The target is an HTH arsR-type domain-containing protein from bacteria.

Target sequence: MNLQEMEKNSAKAVVLLKAMANERRLQILCMLHNQELSVGELCAKLELSQSALSQHLAWLRRDELVATRKEAQTVYYTLKSDQVKELIQTLHGLYCEVATA

Starting binder sequence: PSKDELMDEILEILKGFLGEVLDEEFKNFLREAQKSLSSKQLRDIIEGLQNSDKPEMAFGFLEEFLYQNVDGTEEEMEKRRKKLKKYLQ

Backbone model:
Amino acid sequence: MNLQEMEKNSAKAVVLLKAMANERRLQILCMLHNQELSVGELCAKLELSQSALSQHLAWLRRDELVATRKEAQTVYYTLKSDQVKELIQTLHGLYCEVATA
Amino acid sequence: PSKDELMDEILEILKGFLGEVLDEEFKNFLREAQKSLSSKQLRDIIEGLQNSDKPEMAFGFLEEFLYQNVDGTEEEMEKRRKKLKKYLQ
């Protein structure tokens, strides 16, 4: 890998890491681990207003970390980026699966 | 407050982010979206805009919230996103 390729890959990684470097956005991504959740389900699970949740989802969708699917009047969110799926699976294994109560 | 008054407040907040008058096509777009929204949803938009630090966050939030709450075909949704995209720079 030459320097130009390394700089390009680093820039992509930084975008991903910056999007994940917020407690609420990380929680959203973790909640979407291996599942699809509606806006209402995310609001309930995170105890966030739709307004607050929408700010975080806007960031995640802009950076292509999440995708949407609309069914009737309900919008569902899923993880989109393969990189975010692998990273979230790793974090989930380190923090969520080991910390079972 | 009436839905018209709430939308007037939304437009004023957006004008504050841009520092200039909103173009008429964009204002008409929001007035049409208003017809599909409740007063509670308009208040939620005001809350989201008030919690936004930068224009790109404010307009990004607005796009996401409208996508979630305003009905439309995929083509209509893309048209709405395109109108907002010029403010996301």
């Amino acid at each position: 890998m030459n320097l130009q390729e390394m700089e390009k890959n680093s820039a992509k990684a930084v975008v991903l890491l910056k999007a994940m470097a917020n407690e609420r956005r990380l929680q959203i991504l973790c909640m979407l681990h291996n599942q699809e959740l509606s806006v209402g389900e995310l609001c309930a699970k995170l105890e966030l207003s739709q307004s607050a949740l929408s700010q975080h989802l806007a960031w995640l969708r802009r950076d292509e970390l999440v995708a949407t699917r609309k069914e009737a009047q309900t919008v569902y969110y899923t993880l989109k980026s393969d990189q975010v799926k692998e990273l979230i699976q790793t974090l989930h294994g380190l923090y969520c699966e080991v910390a079972t109560a | 407050p009436s839905k018209d008054e709430l939308m007037d407040e939304i437009l004023e907040i957006l004008k504050g982010f841009l520092g200039e008058v909103l173009d008429e096509e964009f204002k008409n777009f929001l007035r049409e979206a208003q017809k599909s929204l409740s007063s509670k949803q308009l208040r939620d938009i005001i809350e989201g805009l008030q919690n936004s630090d930068k224009p790109e966050m404010a307009f990004g939030f607005l796009e996401e919230f409208l996508y979630q709450n305003v009905d439309g075909t995929e083509e209509e949704m893309e048209k709405r996103r395109k109108k907002l995209k010029k403010y996301l720079q």

None of these binders has been made or assayed, so every structure and outcome here is a computed prediction.

What happens when the starting binder, our first working design, receives E63→D/F65→Q?

Result: Predicted affinity decreases sharply, and the variant cannot be placed reliably on the target. In the binder's fourth helix, F65 rests against the target's Q50 and S54, while E63 only grazes target R61. Losing the aromatic surface may be the greater cost, but the two substitutions are not separated.

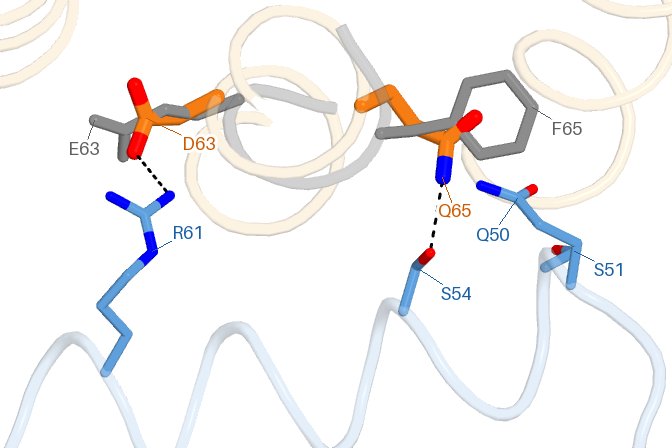
E63→D/F65→Q near target Q50, S54 and R61, with old side chains in gray, new ones in orange and target residues in blue. The close-ups each come from a single predicted structure, whose polar contacts are dashed; the description keeps to bonds found in a majority of the models.

What does Q68→D do on its own, in the same helix?

Result: It brings a large decrease in predicted affinity, leaving no dependable model of the complex. Binder Q68 touches target V39 and hydrogen-bonds to target Q50, S54 and Y77. Aspartate is shorter, charged and unable to donate a side-chain hydrogen bond, so it probably cannot sustain that network.

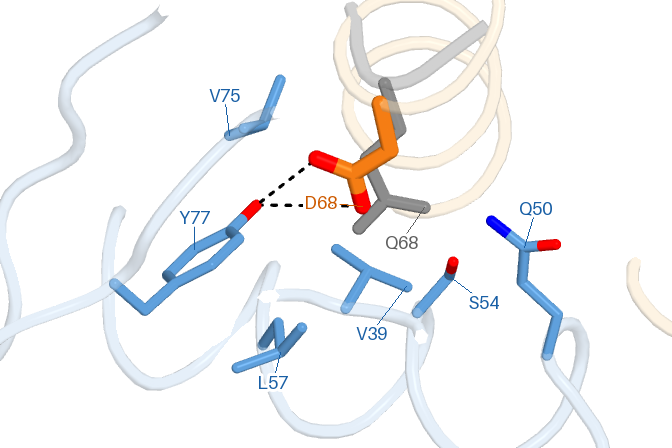
Q68→D among target V39, Q50, S54 and Y77.

How does the binder fare with D44→E/E64→Y?

Result: Predicted affinity decreases steeply, and the binding mode becomes uncertain. D44, in the binder's third helix, makes a backbone hydrogen bond with target S51. Binder E64 lies against target S54, L57 and A58, forms a salt bridge with R61 and hydrogen-bonds to Y77. Tyrosine removes that charge and adds bulk, a plausible cause, though D44→E may contribute.

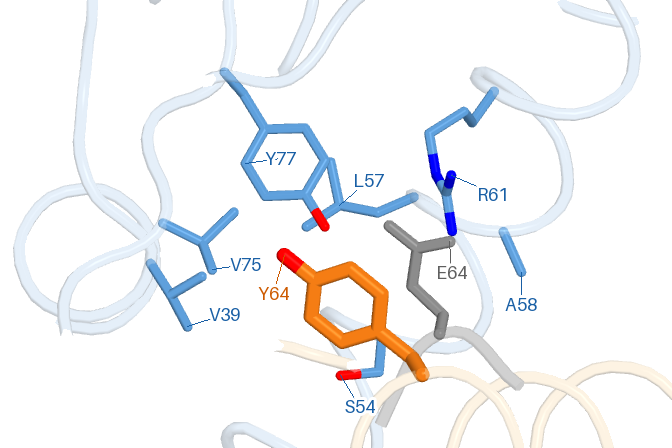
E64→Y overlaid on the working design's pose, near target L57, R61 and Y77.

And if the pair is S52→Y/E64→V?

Result: There is a clear decrease in predicted affinity. In a binder loop, Y52 leans against target Q55, where serine made a hydrogen bond. Binder V64 still meets target S54, L57 and A58 but loses R61 and Y77. Hydrogen bonds from binder G48 to target Q55 and binder Q68 to target Q50 also disappear, suggesting that nonpolar contact cannot replace these polar links.

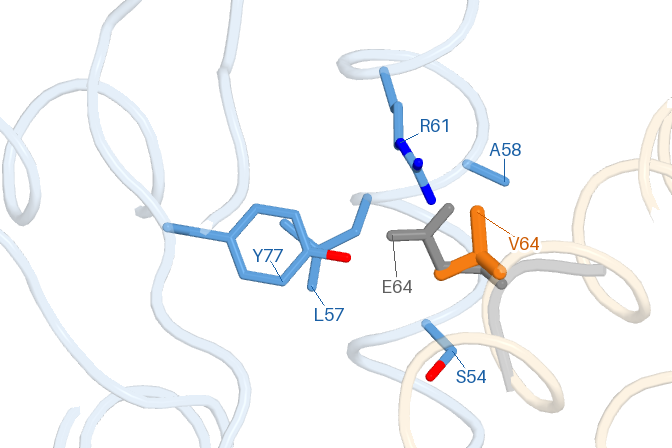
E64→V beside target S54, L57, A58, R61 and Y77.

What follows from F65→Y/D71→N?

Result: Predicted affinity increases, and this variant becomes the working design. Binder Y65 stays against target Q50, although its contact with S54 lapses. In the following binder loop, N71 keeps aspartate's contact with target Q73 and adds a hydrogen bond to it. Retaining a ring while gaining a polar link could explain the improvement, but neither substitution is tested alone.

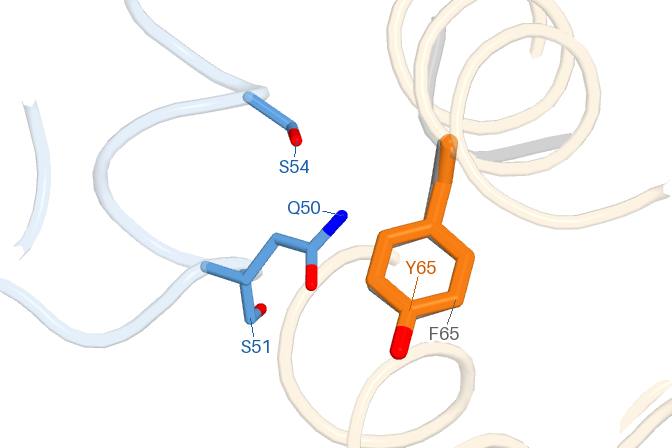
F65→Y beside target Q50, S51 and S54.

What about Q68→G/V70→E?

Result: Predicted affinity decreases greatly, with no trustworthy placement of the binder. Glycine removes the whole side chain through which binder Q68 reaches target V39, Q50, S54 and Y77, and it tends to loosen helices. Binder V70, in the loop, makes a backbone hydrogen bond with target K70; the share due to its replacement is unknown.

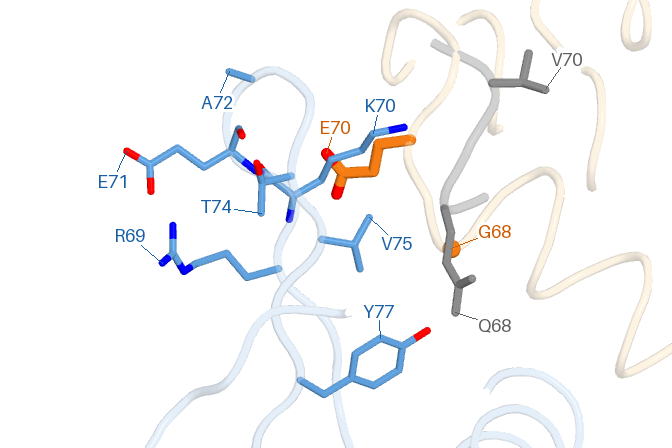
Q68→G/V70→E overlaid on the working design's pose, near target K70, V75 and Y77.

Where does M57→Q/Y67→H, both in the fourth helix, take us?

Result: To an increase in predicted affinity, so both substitutions join the working design. Binder M57 only brushed target Q55, whereas Q57 hydrogen-bonds to it. Binder H67 preserves tyrosine's hydrogen bond to target T68 and now meets R61, giving up contacts with K70 and V75. An amide partner for Q55 and a smaller polar ring both seem suitable, though the credit cannot be divided.

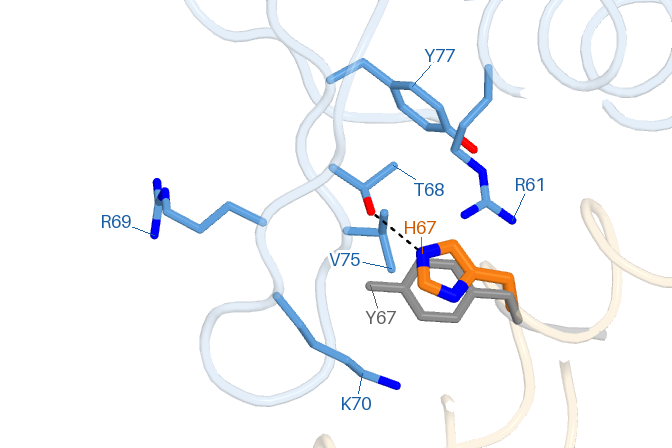
Y67→H near target R61, T68, K70 and V75.

What is the effect of D44→I/N69→Q?

Result: A large decrease in predicted affinity, with the binder's position left in doubt. Isoleucine puts a branched, nonpolar group where binder D44 meets target S51. Binder N69 hydrogen-bonds to target Q50, and glutamine, one carbon longer, may misplace the amide. Either change could be responsible.

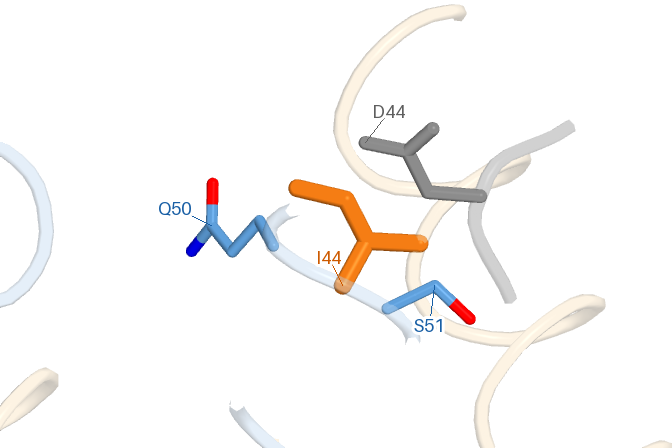
D44→I overlaid on the working design's pose, beside target Q50 and S51.

How does S52→P/F61→V compare with the working design?

Result: Predicted affinity decreases markedly, and no convincing complex emerges. Proline lacks the hydroxyl with which binder S52 can hydrogen-bond to target Q55, and it constrains the loop. Binder F61 covers target S51, S54 and Q55, a patch that valine is probably too small to span.

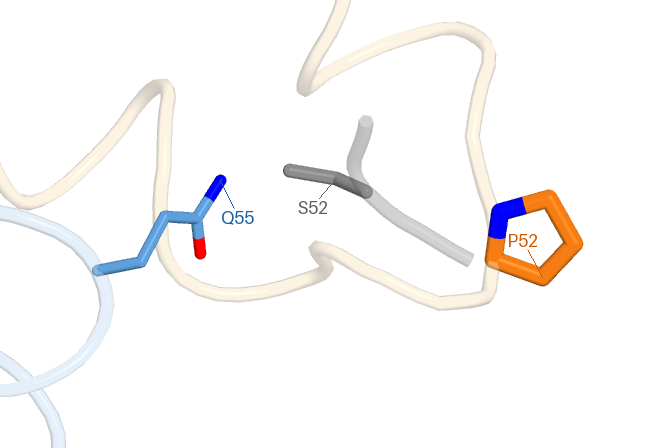
S52→P overlaid on the working design's pose, beside target Q55.

What comes of E47→D/Q68→H?

Result: Predicted affinity decreases by a wide margin. In the binder's third helix, D47 hydrogen-bonds to target S51, which glutamate simply touched. Binder H68 keeps hydrogen bonds to target S54 and Y77 but loses the one to Q50, and both it and binder H67 gain contact with target V75. The missing Q50 bond may matter, but the contacts do not readily explain so large a drop.

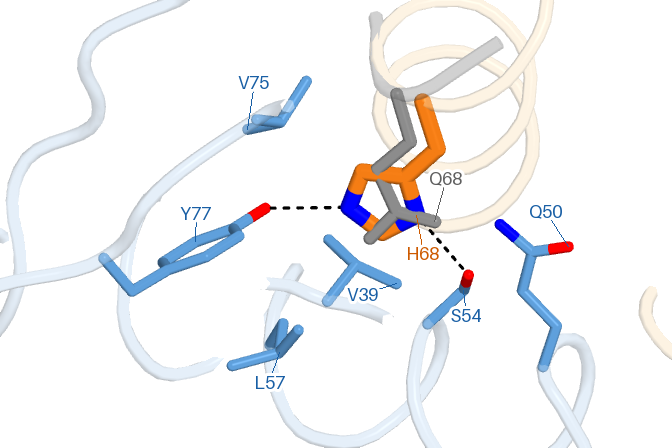
Q68→H among target V39, Q50, S54, V75 and Y77.

Now consider D44→L/G72→E: which way does it go?

Result: The decrease in predicted affinity is large. Binder L44 retains the backbone hydrogen bond with target S51 and also lies against it. Binder E72, like the glycine in that loop, scarcely reaches target K70, and binder M77 loses its contact with that lysine. These modest changes leave the size of the loss unexplained.

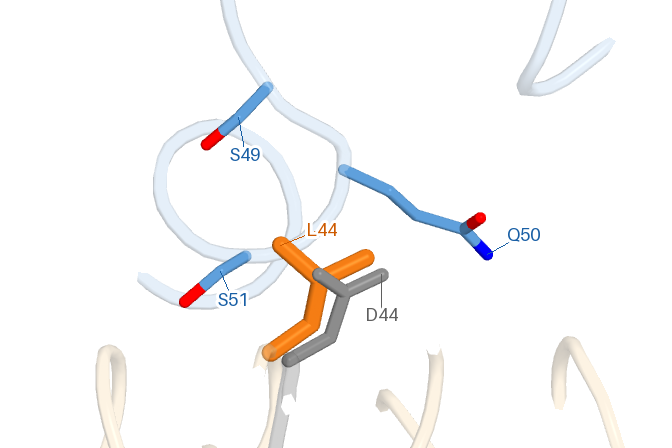
D44→L near target S49, Q50 and S51.

What does G72→A do by itself?

Result: Predicted affinity increases, and the working design takes on the alanine. Binder A72 itself hardly contacts target K70, but its surroundings shift. Binder H67 now rests against K70 and binder E74 forms a salt bridge with it, while binder V70 and M77 lose their links to it. Binder E63 also loses a salt bridge with target R61. The benefit is probably indirect, perhaps because a small methyl group restricts the loop's shape.

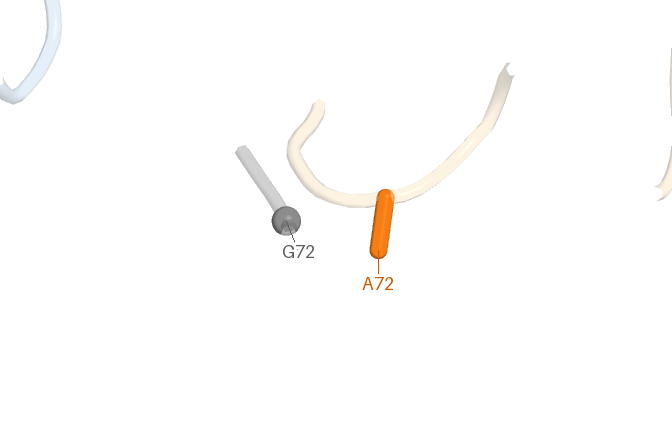
G72→A in the binder, with no target residue close enough to be drawn.

How is binding expected to respond to E47→K/N69→L?

Result: Predicted affinity decreases heavily, and the modelled arrangement is unreliable. Lysine reverses the charge where binder E47 meets target S51, and leucine cannot reproduce the hydrogen bond from binder N69 to target Q50. Both pairs that replace N69 fare badly, which suggests, without proving, that its short amide matters.

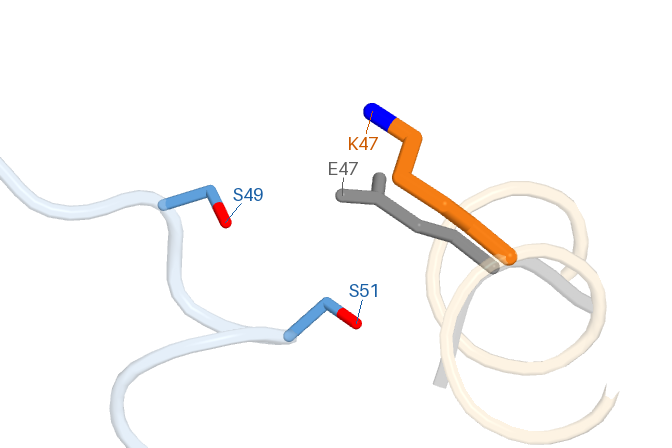
E47→K overlaid on the working design's pose, near target S49 and S51.

What should we expect from L11→I/G60→D?

Result: Predicted affinity is essentially unchanged, and the working design stays as it is. Position 11, in the binder's first helix, has no lasting target contact with either side chain. Binder G60 skimmed target A58, whereas D60 forms a salt bridge with target R62. Such a bridge at the interface's edge may only repay the cost of shedding water.

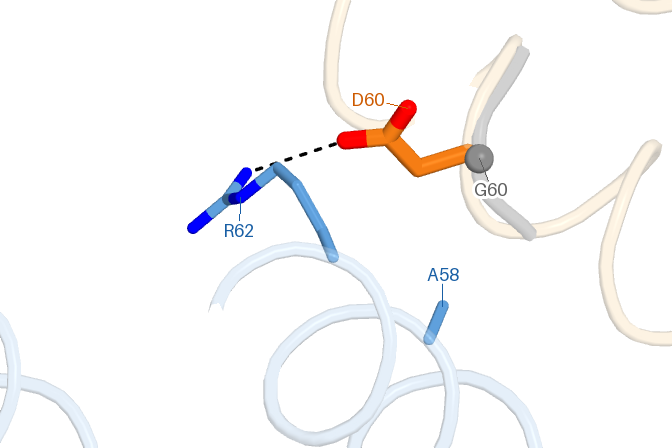
G60→D near target A58 and R62.

And the charge reversal K54→D, in a binder loop?

Result: Predicted affinity holds about level, so the substitution is not carried forward. Neither lysine nor aspartate makes a persistent target contact here, which probably explains the tolerance. Binder E47 loses its contact with target S51 at no evident cost.

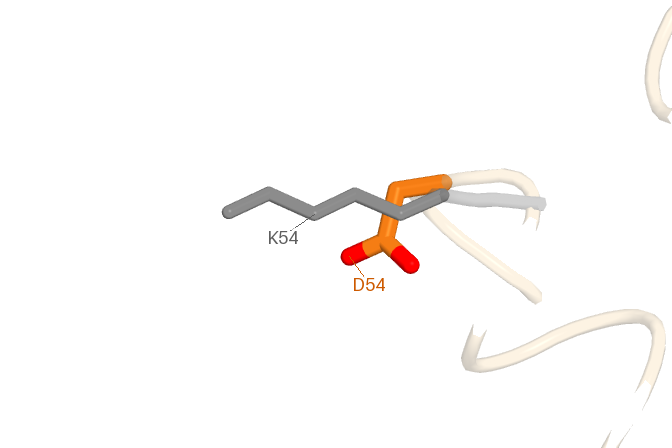
K54→D in the binder, with no target residue close enough to be drawn.

What happens with D44→T/E64→K?

Result: Predicted affinity decreases strongly, and the binder has no well-defined placement. Lysine at binder position 64 would put a positive charge beside target R61, turning an attraction into a likely repulsion. Threonine also removes the binder's negative charge near target S51, so the loss cannot be assigned to one site.

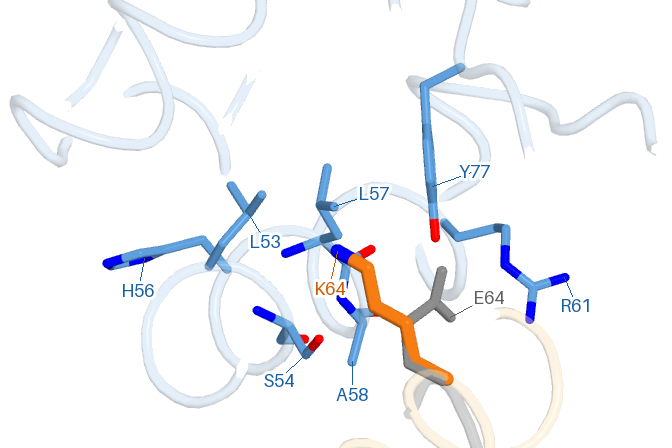
E64→K overlaid on the working design's pose, near target L57, A58, R61 and Y77.

What does E56→K do, in the binder's fourth helix?

Result: It decreases predicted affinity. Binder E56 has no stable target contact, but K56 comes up against target R62, bringing two positive charges together. Binder E63 regains its salt bridge with target R61, while binder E74 loses its bridge with target K70. Repulsion from R62 is a likely contributor.

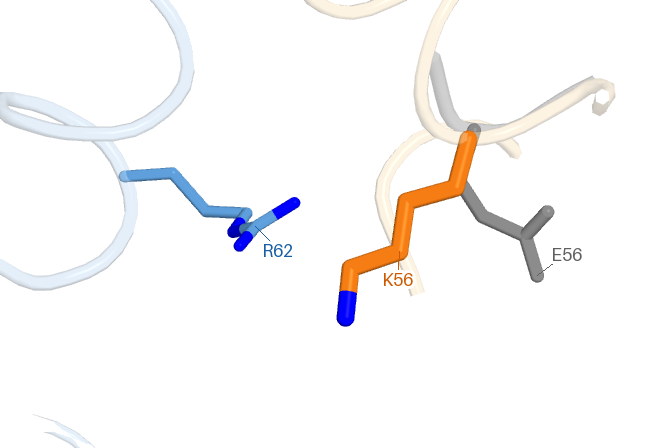
E56→K beside target R62.

The best design therefore carries M57→Q/F65→Y/Y67→H/D71→N/G72→A. Its predicted affinity is far higher than the starting binder's, and its interface is modelled with confidence.

Final binder sequence: PSKDELMDEILEILKGFLGEVLDEEFKNFLREAQKSLSSKQLRDIIEGLQNSDKPEQAFGFLEEYLHQNVNATEEEMEKRRKKLKKYLQ

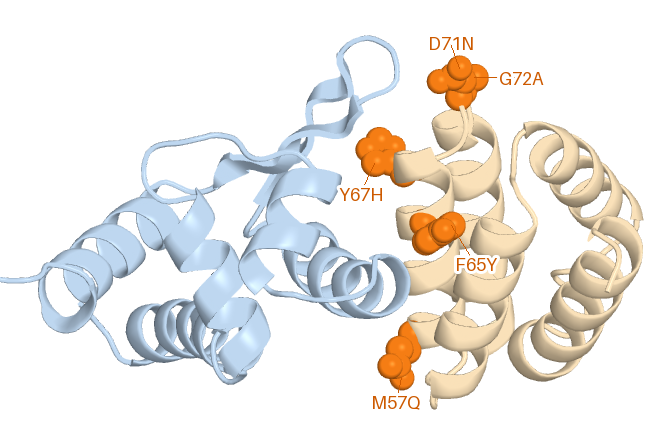
The whole final complex, with the target in pale blue, the binder in pale orange and side chains that differ from the start as orange spheres.

The predictions favor a binder whose fourth helix carries most of the interface: glutamine at 68 to link target Q50, S54 and Y77, glutamate at 64 to meet target R61 and Y77, and aromatic rings at 61 and 65 against the target's Q50 to Q55 stretch. Around these, binder N69 hydrogen-bonds to target Q50, binder G48, S52 and Q57 to target Q55, and binder H67 to target T68. Alanine is preferred to glycine at binder position 72, where it accompanies a salt bridge from binder E74 to target K70. Binder D44, beside target S51, appears worth keeping, although it is only ever replaced in pairs, as are most of these positions.

The predictions argue against shortening or removing the binder's Q68 side chain, trading its hydrogen-bonding groups for nonpolar ones, giving up its rings at 61 and 65, or placing positive charge near target R61 and R62.